How does an antibody grip a surface where oily rings lie right beside charges? On this CdiI immunity protein domain-containing protein from Arthrobacter, the mostly helical site mixes aromatic residues with acids and the occasional base. Burying a ring is favorable, but stripping water from a neighboring charge is costly unless the binder supplies a partner.

The target's sequence is: MSVEWDAQQRDVVELVHSDGFQPWEVWVEYIAVAGNASEKAVADYIFGRGDLPQLERDLLDEGLKSLVEKEWDDQLPRFFQHVTRTNTGLEDR

The starting antibody Fv is: VH: QVQLVQSGAELKKPGSSVKVSCKASGYTSEYDIINWVKQAPGQGLEWIGRIDGEGVYIHYNQDFKDKATLTVDKSTNTAYMELSSLRSEDTAVYYCARIEFRILYDWGQGTLVTVSS VL: DIQMTQSPSTLSASVGDRVTITCKASENINRWLSWYQQKPGKAPKLLIYGASNLQTGVPSRFSGSGSGTDFTLTISSLQPDDFATYYCGQGRGTSTTFGQGTKVEVK

Here is the predicted structure of the unmutated complex.
């Protein structure tokens, strides 16, 4: 039922659920700062269903900071969620 | 695209409880997040809360945290909202909706819950 | 919570009229504002997301503008199908909140 997360993971889970970020968006920013975990591992961590080593968590925080700044600056594509879900990719508009 | 189909209308007595279902079909994701919204007769929209597809994270509107309980059954892609200790002011149409980029994009058809003595 | 103030509450209009509905947020929500249309007995329908982006299948007579705290929905030439209630909804905060609605009815 309820899951106990440390403060670092809790903040990420709350952010993802309130902002509605897609796992691939988070993963792209995380890879950009030299993250090494798979998209699936990152997705499970940010949805509170998995764990990551401390180094990867810290890199993810850096990637999330960049993602939030881009969101605030309106630099994220808003259409991709529906295109991705119906056609399995961002390239199909 | 995702389709959300809700359970049928309910007529309940004060003091009882009701459980409304919202089944997702189509192009679903294990990372989908379902929101619930109340609309009392002749009134506007009031957000109740949200829950992810495994029920790991649930966030409630403070006004509903003692009234509503959100759960999911991931094996059937069905979200549930239970309303407890029903009162006449709980009479409303209740919607489920899927959030995408902060937008309530896909809505269920609504479930009328009528509470009468 | 972020409060959304919508005006007017009710608007009487005729087919062909230009209709303008406004929505004000209690704090900066960037462009995270959506407009919904609701007809009696039906679920709300998304019209505009991100303040100004028209949802697929929505007629081009609908448009949205604004950012920050002040937002506008405009119907350039009201059609019979447009008599409905319109809601703004914000997606910036941890809780989703809606304006109280604007009923557009026959004059």
């Amino acid at each position: 039922m309820s899951v106990e997360w440390d403060a670092q993971q809790r903040d990420v889970v709350e952010l993802v659920h309130s902002d509605g970020f897609q796992p691939w968006e988070v993963w792209v920013e995380y890879i950009a700062v030299a993250g090494n975990a798979s998209e699936k591992a990152v997705a499970d961590y940010i949805f509170g269903r998995g764990d990551l080593p401390q180094l990867e968590r810290d890199l993810l925080d850096e990637g999330l900071k960049s993602l939030v700044e881009k969101e605030w600056d309106d630099q994220l594509p808003r259409f991709f969620q529906h295109v991705t879900r119906t056609n399995t990719g961002l390239e199909d508009r | 695209q995702v389709q959300l189909v809700q359970s049928g209308a309910e007529l309940k007595k004060p003091g009882s409880s009701v459980k409304v279902s919202c089944k997702a079909s189509g192009y679903t994701s294990e990372y989908d997040i379902i929101n619930w919204v109340k609309q009392a007769p002749g009134q506007g929209l009031e957000w109740i809360g949200r829950i992810d597809g495994e029920g790991v994270y649930i966030h409630y509107n403070q006004d509903f945290k003692d009234k509503a309980t959100l759960t999911v059954d991931k094996s059937t892609n069905t979200a549930y909202m239970e309303l407890s200790s029903l009162r006449s002011e709980d009479t409303a149409v209740y919607y489920c909706a899927r959030i995408e980029f902060r937008i309530l994009y896909d809505w269920g058809q609504g479930t009328l819950v009528t509470v009468s003595s | 919570d972020i409060q959304m103030t919508q005006s007017p509450s009710t608007l009487s209009a005729s087919v062909g009229d230009r209709v303008t509905i406004t929505c004000k947020a209690s704090e900066n929500i960037n462009r995270w504002l959506s407009w919904y249309q609701q007809k009696p007995g039906k679920a709300p329908k998304l019209l505009i997301y991100g303040a100004s982006n028209l949802q697929t299948g929505v007629p081009s007579r609908f448009s949205g503008s604004g950012s920050g705290t002040d937002f506008t929905l405009t119907i350039s030439s009201l059609q019979p199908d447009d008599f409905a209630t319109y809601y703004c909804g914000q997606g910036r905060g941890t809780s989703t909140t809606f304006g109280q609605g604007t009923k557009v009815e026959v004059k």

All structures and binding outcomes here are computed, and none has been tested experimentally. Numbering runs sequentially along each chain. Binder residues are marked VH or VL, and unmarked residues are the target's. Each trial alters the template, the best design so far.

Is VH I33F tolerated without loss of affinity? No, predicted affinity falls. The CDR-H1 isoleucine rests against H17 and F47, and with phenylalanine the model finds no reliable pose. The ring may be too bulky for that space.

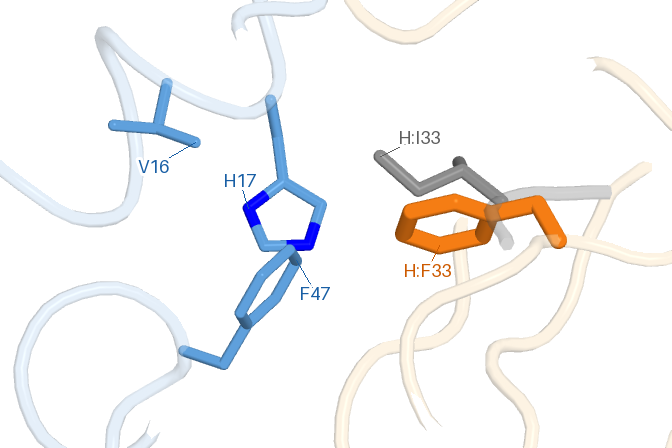
VH I33F near target V16, H17 and F47, with the old side chain gray, the new one orange and the target's residues blue. In every panel, a dashed line is a polar contact in that particular model; the text follows the consensus of the predictions, so the two can differ.

Which binds more tightly, the template or a variant with VH Y31K, VH F101K and VL Y49D? The template, by prediction. VH Y31 lies against P23, A43, F47 and R49, VH F101 against E25 and R78, and VL Y49 against F79. Replacing these rings with charges leaves the pose uncertain, and no single change can be blamed.

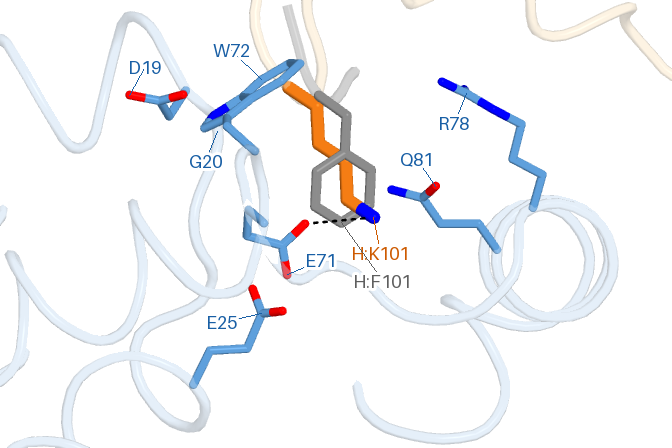
VH F101K with target D19, G20, E25, E71, W72, R78 and Q81.

Do VH E54F and VH E100V give better affinity than the template has? Yes, modelled affinity improves, and this becomes the template. In CDR-H2, a salt bridge to R49 gives way to a ring lying against F47 and R49. In CDR-H3, a hydrogen bond to H82 gives way to valine touching F80. The pose shifts: VH S29 and VH D32 hydrogen-bond to Q22, while VH E30 and VH D52 lose salt bridges to R49. Nonpolar contact plausibly suits these phenylalanines, but the changes share the credit.

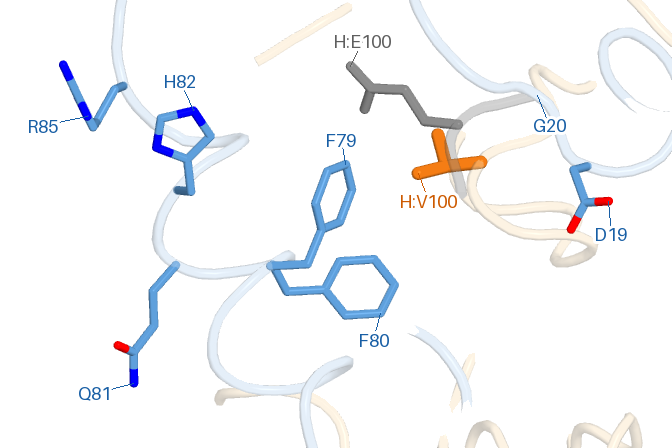
VH E100V with target D19, G20, F79, F80, Q81, H82 and R85.

Can the binder take VH Y57S and keep its affinity? No, the predicted loss is large. This CDR-H2 tyrosine covers W5, V13, E14 and H17 and hydrogen-bonds to E14. Serine keeps a hydroxyl but presumably cannot span that patch, and no dependable pose emerges.

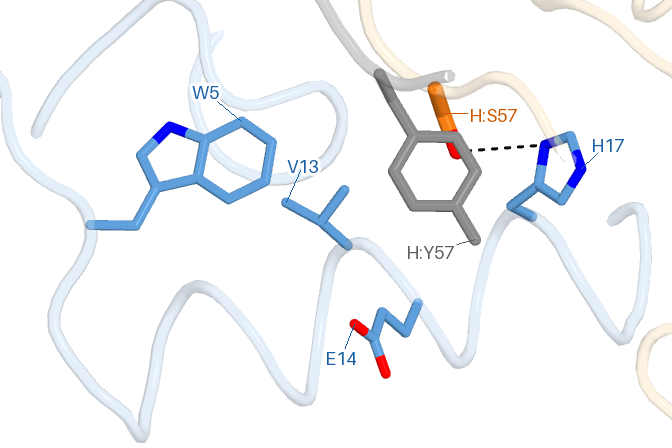
VH Y57S with target W5, V13, E14 and H17.

Compare the template with a variant carrying VH F54Y and VH R102Y: which binds more tightly? The model favors the template. VH Y54 keeps R49 but loses F47. VH R102 holds D19 by a salt bridge and a backbone hydrogen bond, whereas tyrosine moves to W24 and E25. The pose shifts and the Q22 bonds go, so the new contacts seem a poor trade.

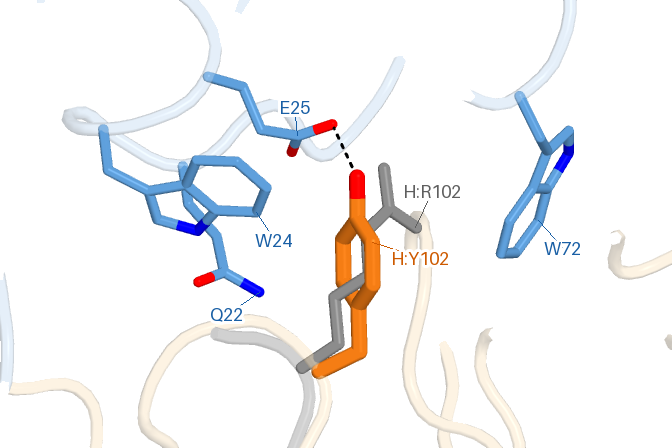
VH R102Y with target Q22, W24, E25 and W72, the old binder laid onto the new pose.

Do VH S29P, VH E30I and VH Y31H improve affinity? No, computed affinity is far poorer, with no trustworthy pose. In CDR-H1, VH E30 has no steady partner, but VH S29 bonds to Q22 and VH Y31 covers P23, A43 and F47. Proline removes the hydroxyl and constrains the backbone, and histidine offers a smaller ring; either could matter.

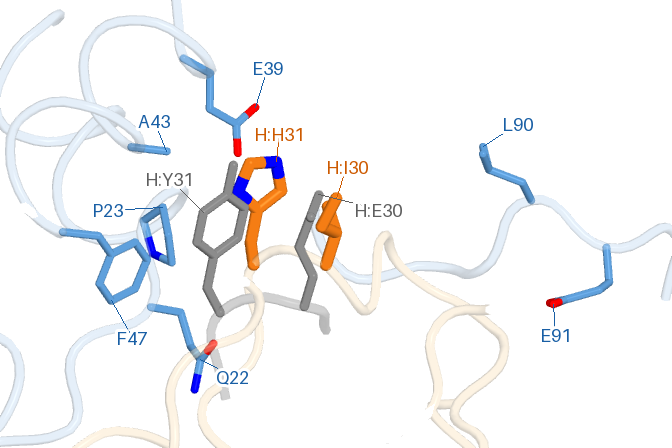
VH Y31H and VH E30I with target Q22, P23, E39, A43, F47, L90 and E91.

Are VH R50S and VH V56Q tolerated? No, predicted affinity drops sharply. VH R50 pairs with E14 and leans on H17 and S18, while VH V56 touches W5 and R49. Serine lacks the charge and reach, and glutamine is longer and more polar than valine. The variant cannot be placed reliably, so the cause stays open.

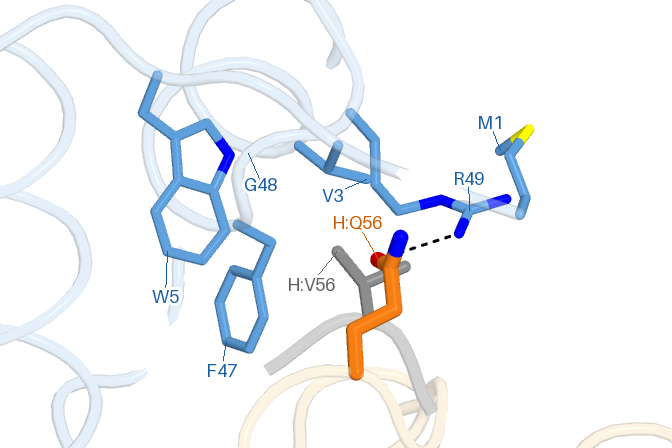
VH V56Q with target M1, V3, W5, F47, G48 and R49.

Set VH T28L with VH I33R against the template: which binds better? The template, by a wide predicted margin, and the variant's pose is unresolved. VH T28 has no lasting contact, so suspicion falls on the long, charged arginine replacing isoleucine against H17 and F47.

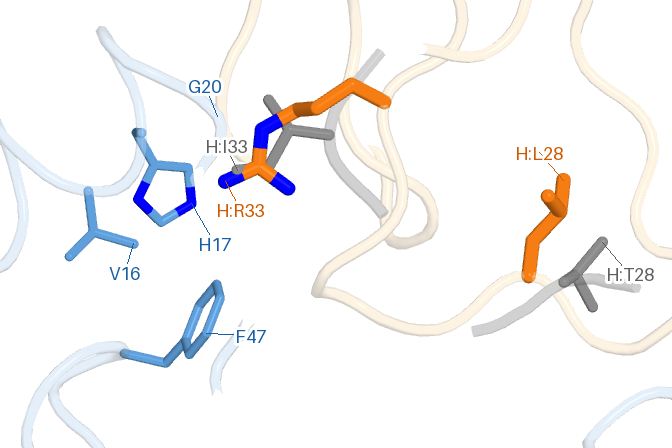
VH I33R and VH T28L with target V16, H17, G20 and F47.

Does VH I33Y give better affinity? No, it is predicted to be much poorer, again without a credible pose. Phenylalanine, arginine and tyrosine are all larger than isoleucine, which suggests that room beside H17 and F47 is tight.

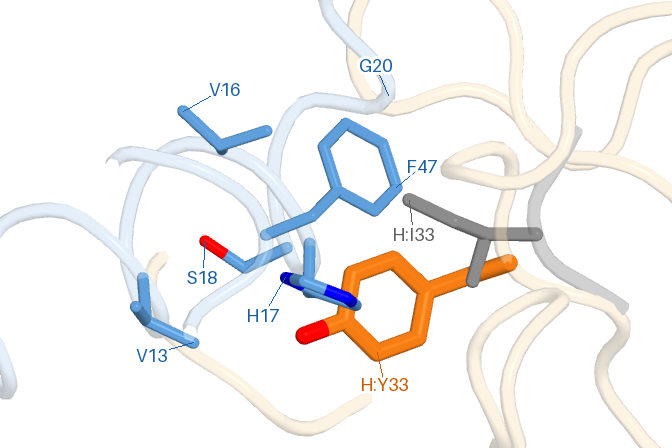
VH I33Y with target V13, V16, H17, S18, G20 and F47, the variant laid onto the earlier design's pose.

Is VH F101R tolerated without loss of affinity? Yes, predicted affinity even improves, and the change joins the template. In the current pose, the CDR-H3 ring touches F21, E71, L76, F79 and F80. Arginine keeps the backbone bond to D19, still lies along F21 and L76, and adds a salt bridge to E25. Its long stem and charged tip seem to suit an oily patch with an acidic rim. The earlier lysine came with other changes on another template, so it is no fair comparison.

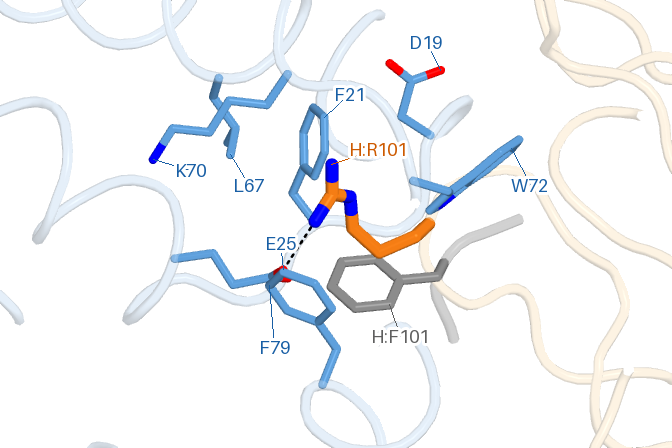
VH F101R with target D19, F21, E25, L67, K70, W72 and F79.

Which binds more tightly, the template or a variant with VH Y27N and VH D52N? The template, by far, in the model. VH position 27 has no steady contact either way, and VH N52 keeps the aspartate's contacts with H17 and F47, adding a bond to the F47 backbone. The pose shifts and the Q22 bonds vanish, but local contacts do not explain why.

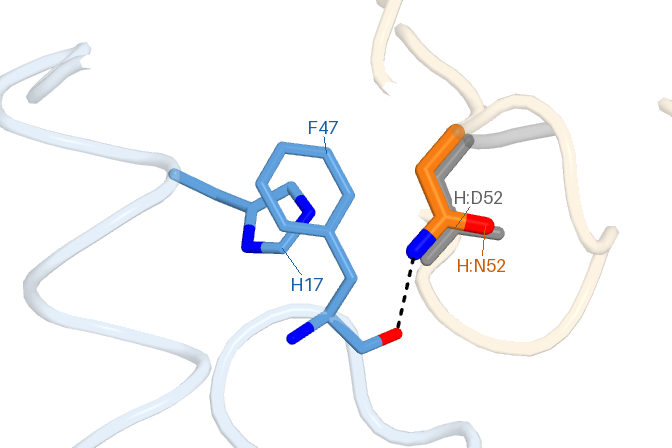
VH D52N with target H17 and F47, the old binder laid onto the new pose.

Do VH Y27N, VH V56T and VL R92Y give better affinity? Yes, computed affinity rises, and all three enter the template. Threonine, shaped like valine, keeps W5 and R49 and adds a hydrogen bond to R49. In CDR-L3, tyrosine meets W72 where arginine had no steady partner. VL R31 also gains a salt bridge to D74. VH N27 still makes no lasting contact, and no change's share is isolated.

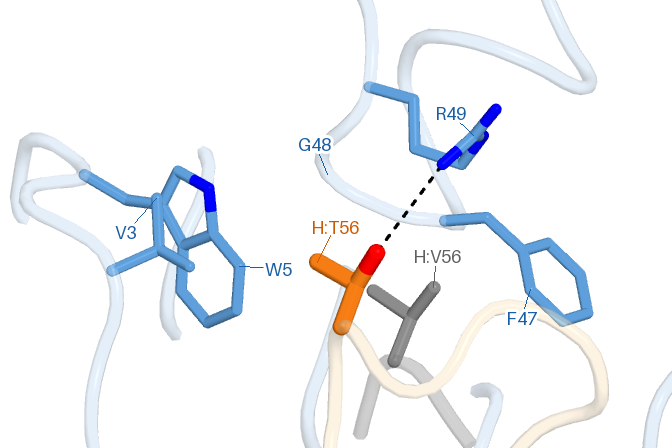
VH V56T with target V3, W5, F47, G48 and R49.

Does affinity survive VH D52Y, VH F54E and VL Y92L? No, the expected loss is large, and no convincing pose is found. The small aspartate bonded to H17 becomes bulky, while the rings against F47 and W72 disappear. Crowding and lost packing are both plausible.

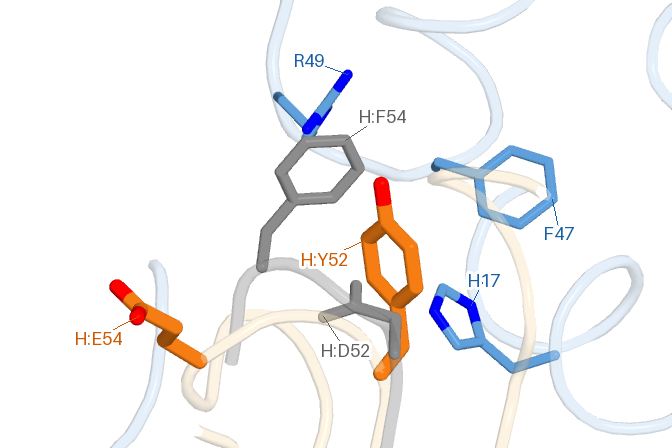
VH D52Y and VH F54E with target H17, F47 and R49.

Compare VH Y57R, VH I58V and VL Y49T together with the template: which binds more tightly? The template is predicted to be far stronger. VH R57 forms a salt bridge to E14 and VH V58 grazes H17, but the framework threonine loses the tyrosine's hold on L76 and F80. The pose shifts, breaking the Q22 bonds and the one between VH D52 and H17. The new ion pair apparently cannot compensate.

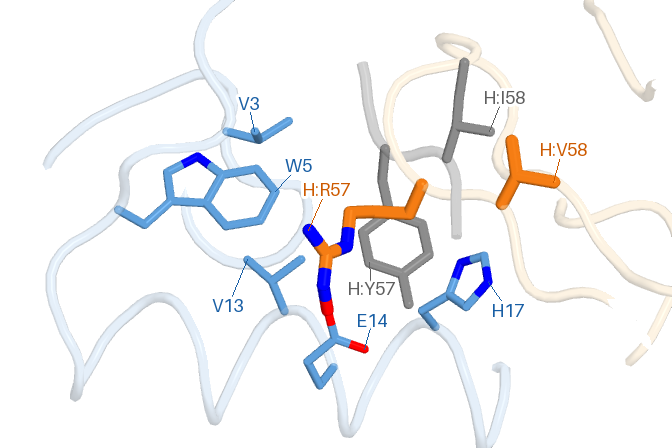
VH Y57R and VH I58V with target V3, W5, V13, E14 and H17.

Do VH F54W, VH R102V and VL W32E improve affinity? No, modelled affinity is far poorer. VH W54 keeps F47 and R49, but valine gives up the salt bridges to D19 and E71. In CDR-L1, a ring against E71, W72 and L76 becomes an acid close to D19 and E71. Removing a positive charge and adding a negative one here probably creates repulsion.

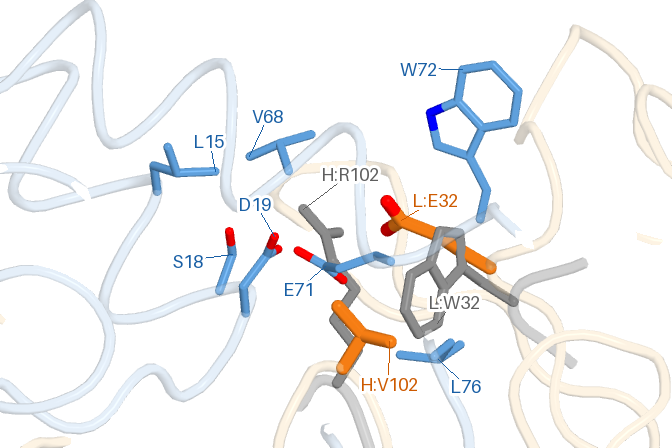
VH R102V and VL W32E with target L15, S18, D19, V68, E71, W72 and L76.

Are VH E30L and VL T94K tolerated? Yes, predicted affinity is about unchanged, and the template stays. VH position 30 has no steady partner either way. Threonine only brushes E14 and S18, whereas lysine forms a salt bridge to E14. However, VH Y57 loses its bond to E14 and VL R31 its bridge to D74, so gains and losses may cancel.

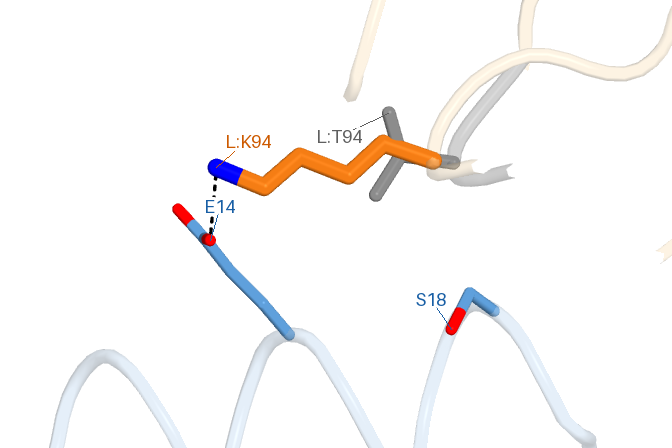
VL T94K with target E14 and S18.

Which binds more tightly, the VH D52N variant or the template? Neither; the predictions look equivalent, so the template stands. Asparagine keeps the hydrogen bond to H17 and the contact with F47, suggesting that charge is dispensable here. This design also carries VH N27, so the pair's earlier setback seems to depend on context.

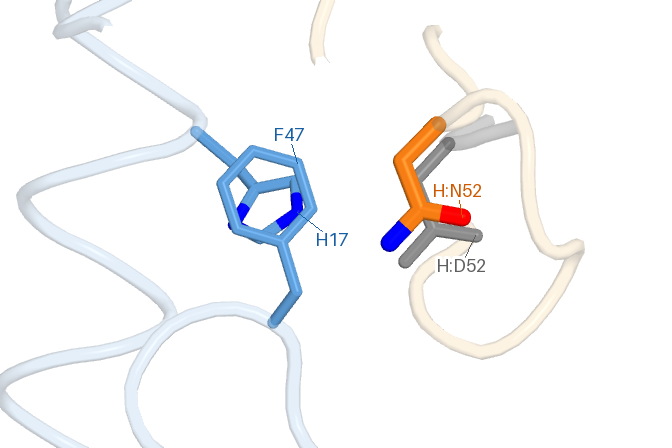
VH D52N with target H17 and F47.

The best design carries VH Y27N, VH E54F, VH V56T, VH E100V, VH F101R and VL R92Y. Its interface is modelled with confidence, and it is predicted to bind far better than the start.

Its sequence is: VH: QVQLVQSGAELKKPGSSVKVSCKASGNTSEYDIINWVKQAPGQGLEWIGRIDGFGTYIHYNQDFKDKATLTVDKSTNTAYMELSSLRSEDTAVYYCARIVRRILYDWGQGTLVTVSS VL: DIQMTQSPSTLSASVGDRVTITCKASENINRWLSWYQQKPGKAPKLLIYGASNLQTGVPSRFSGSGSGTDFTLTISSLQPDDFATYYCGQGYGTSTTFGQGTKVEVK

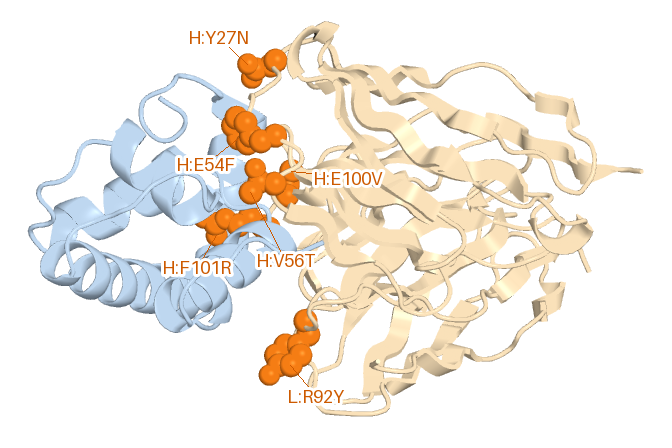
The whole final complex, target pale blue and binder pale orange, with side chains that differ from the start as orange spheres.

So what does this target want? Around H17 and F47, the predictions favor a compact isoleucine at VH 33, aspartate or asparagine at VH 52, and tyrosine at VH 57. Near D19, E25 and E71, they favor arginines at VH 101 and VH 102.

Other preferences rest on grouped changes. The favored designs keep rings at VH 31 and VH 54 against F47, at VL 32 and VL 92 against W72, and at VL 49 against L76 and F80. They also have valine at VH 100, threonine at VH 56, arginine at VH 50, and hydrogen bonds from VH S29 and VH D32 to Q22.

The predictions argue against enlarging VH 33, shrinking VH 57, placing an acid near D19 and E71, or accepting a new salt bridge at the cost of the surrounding fit.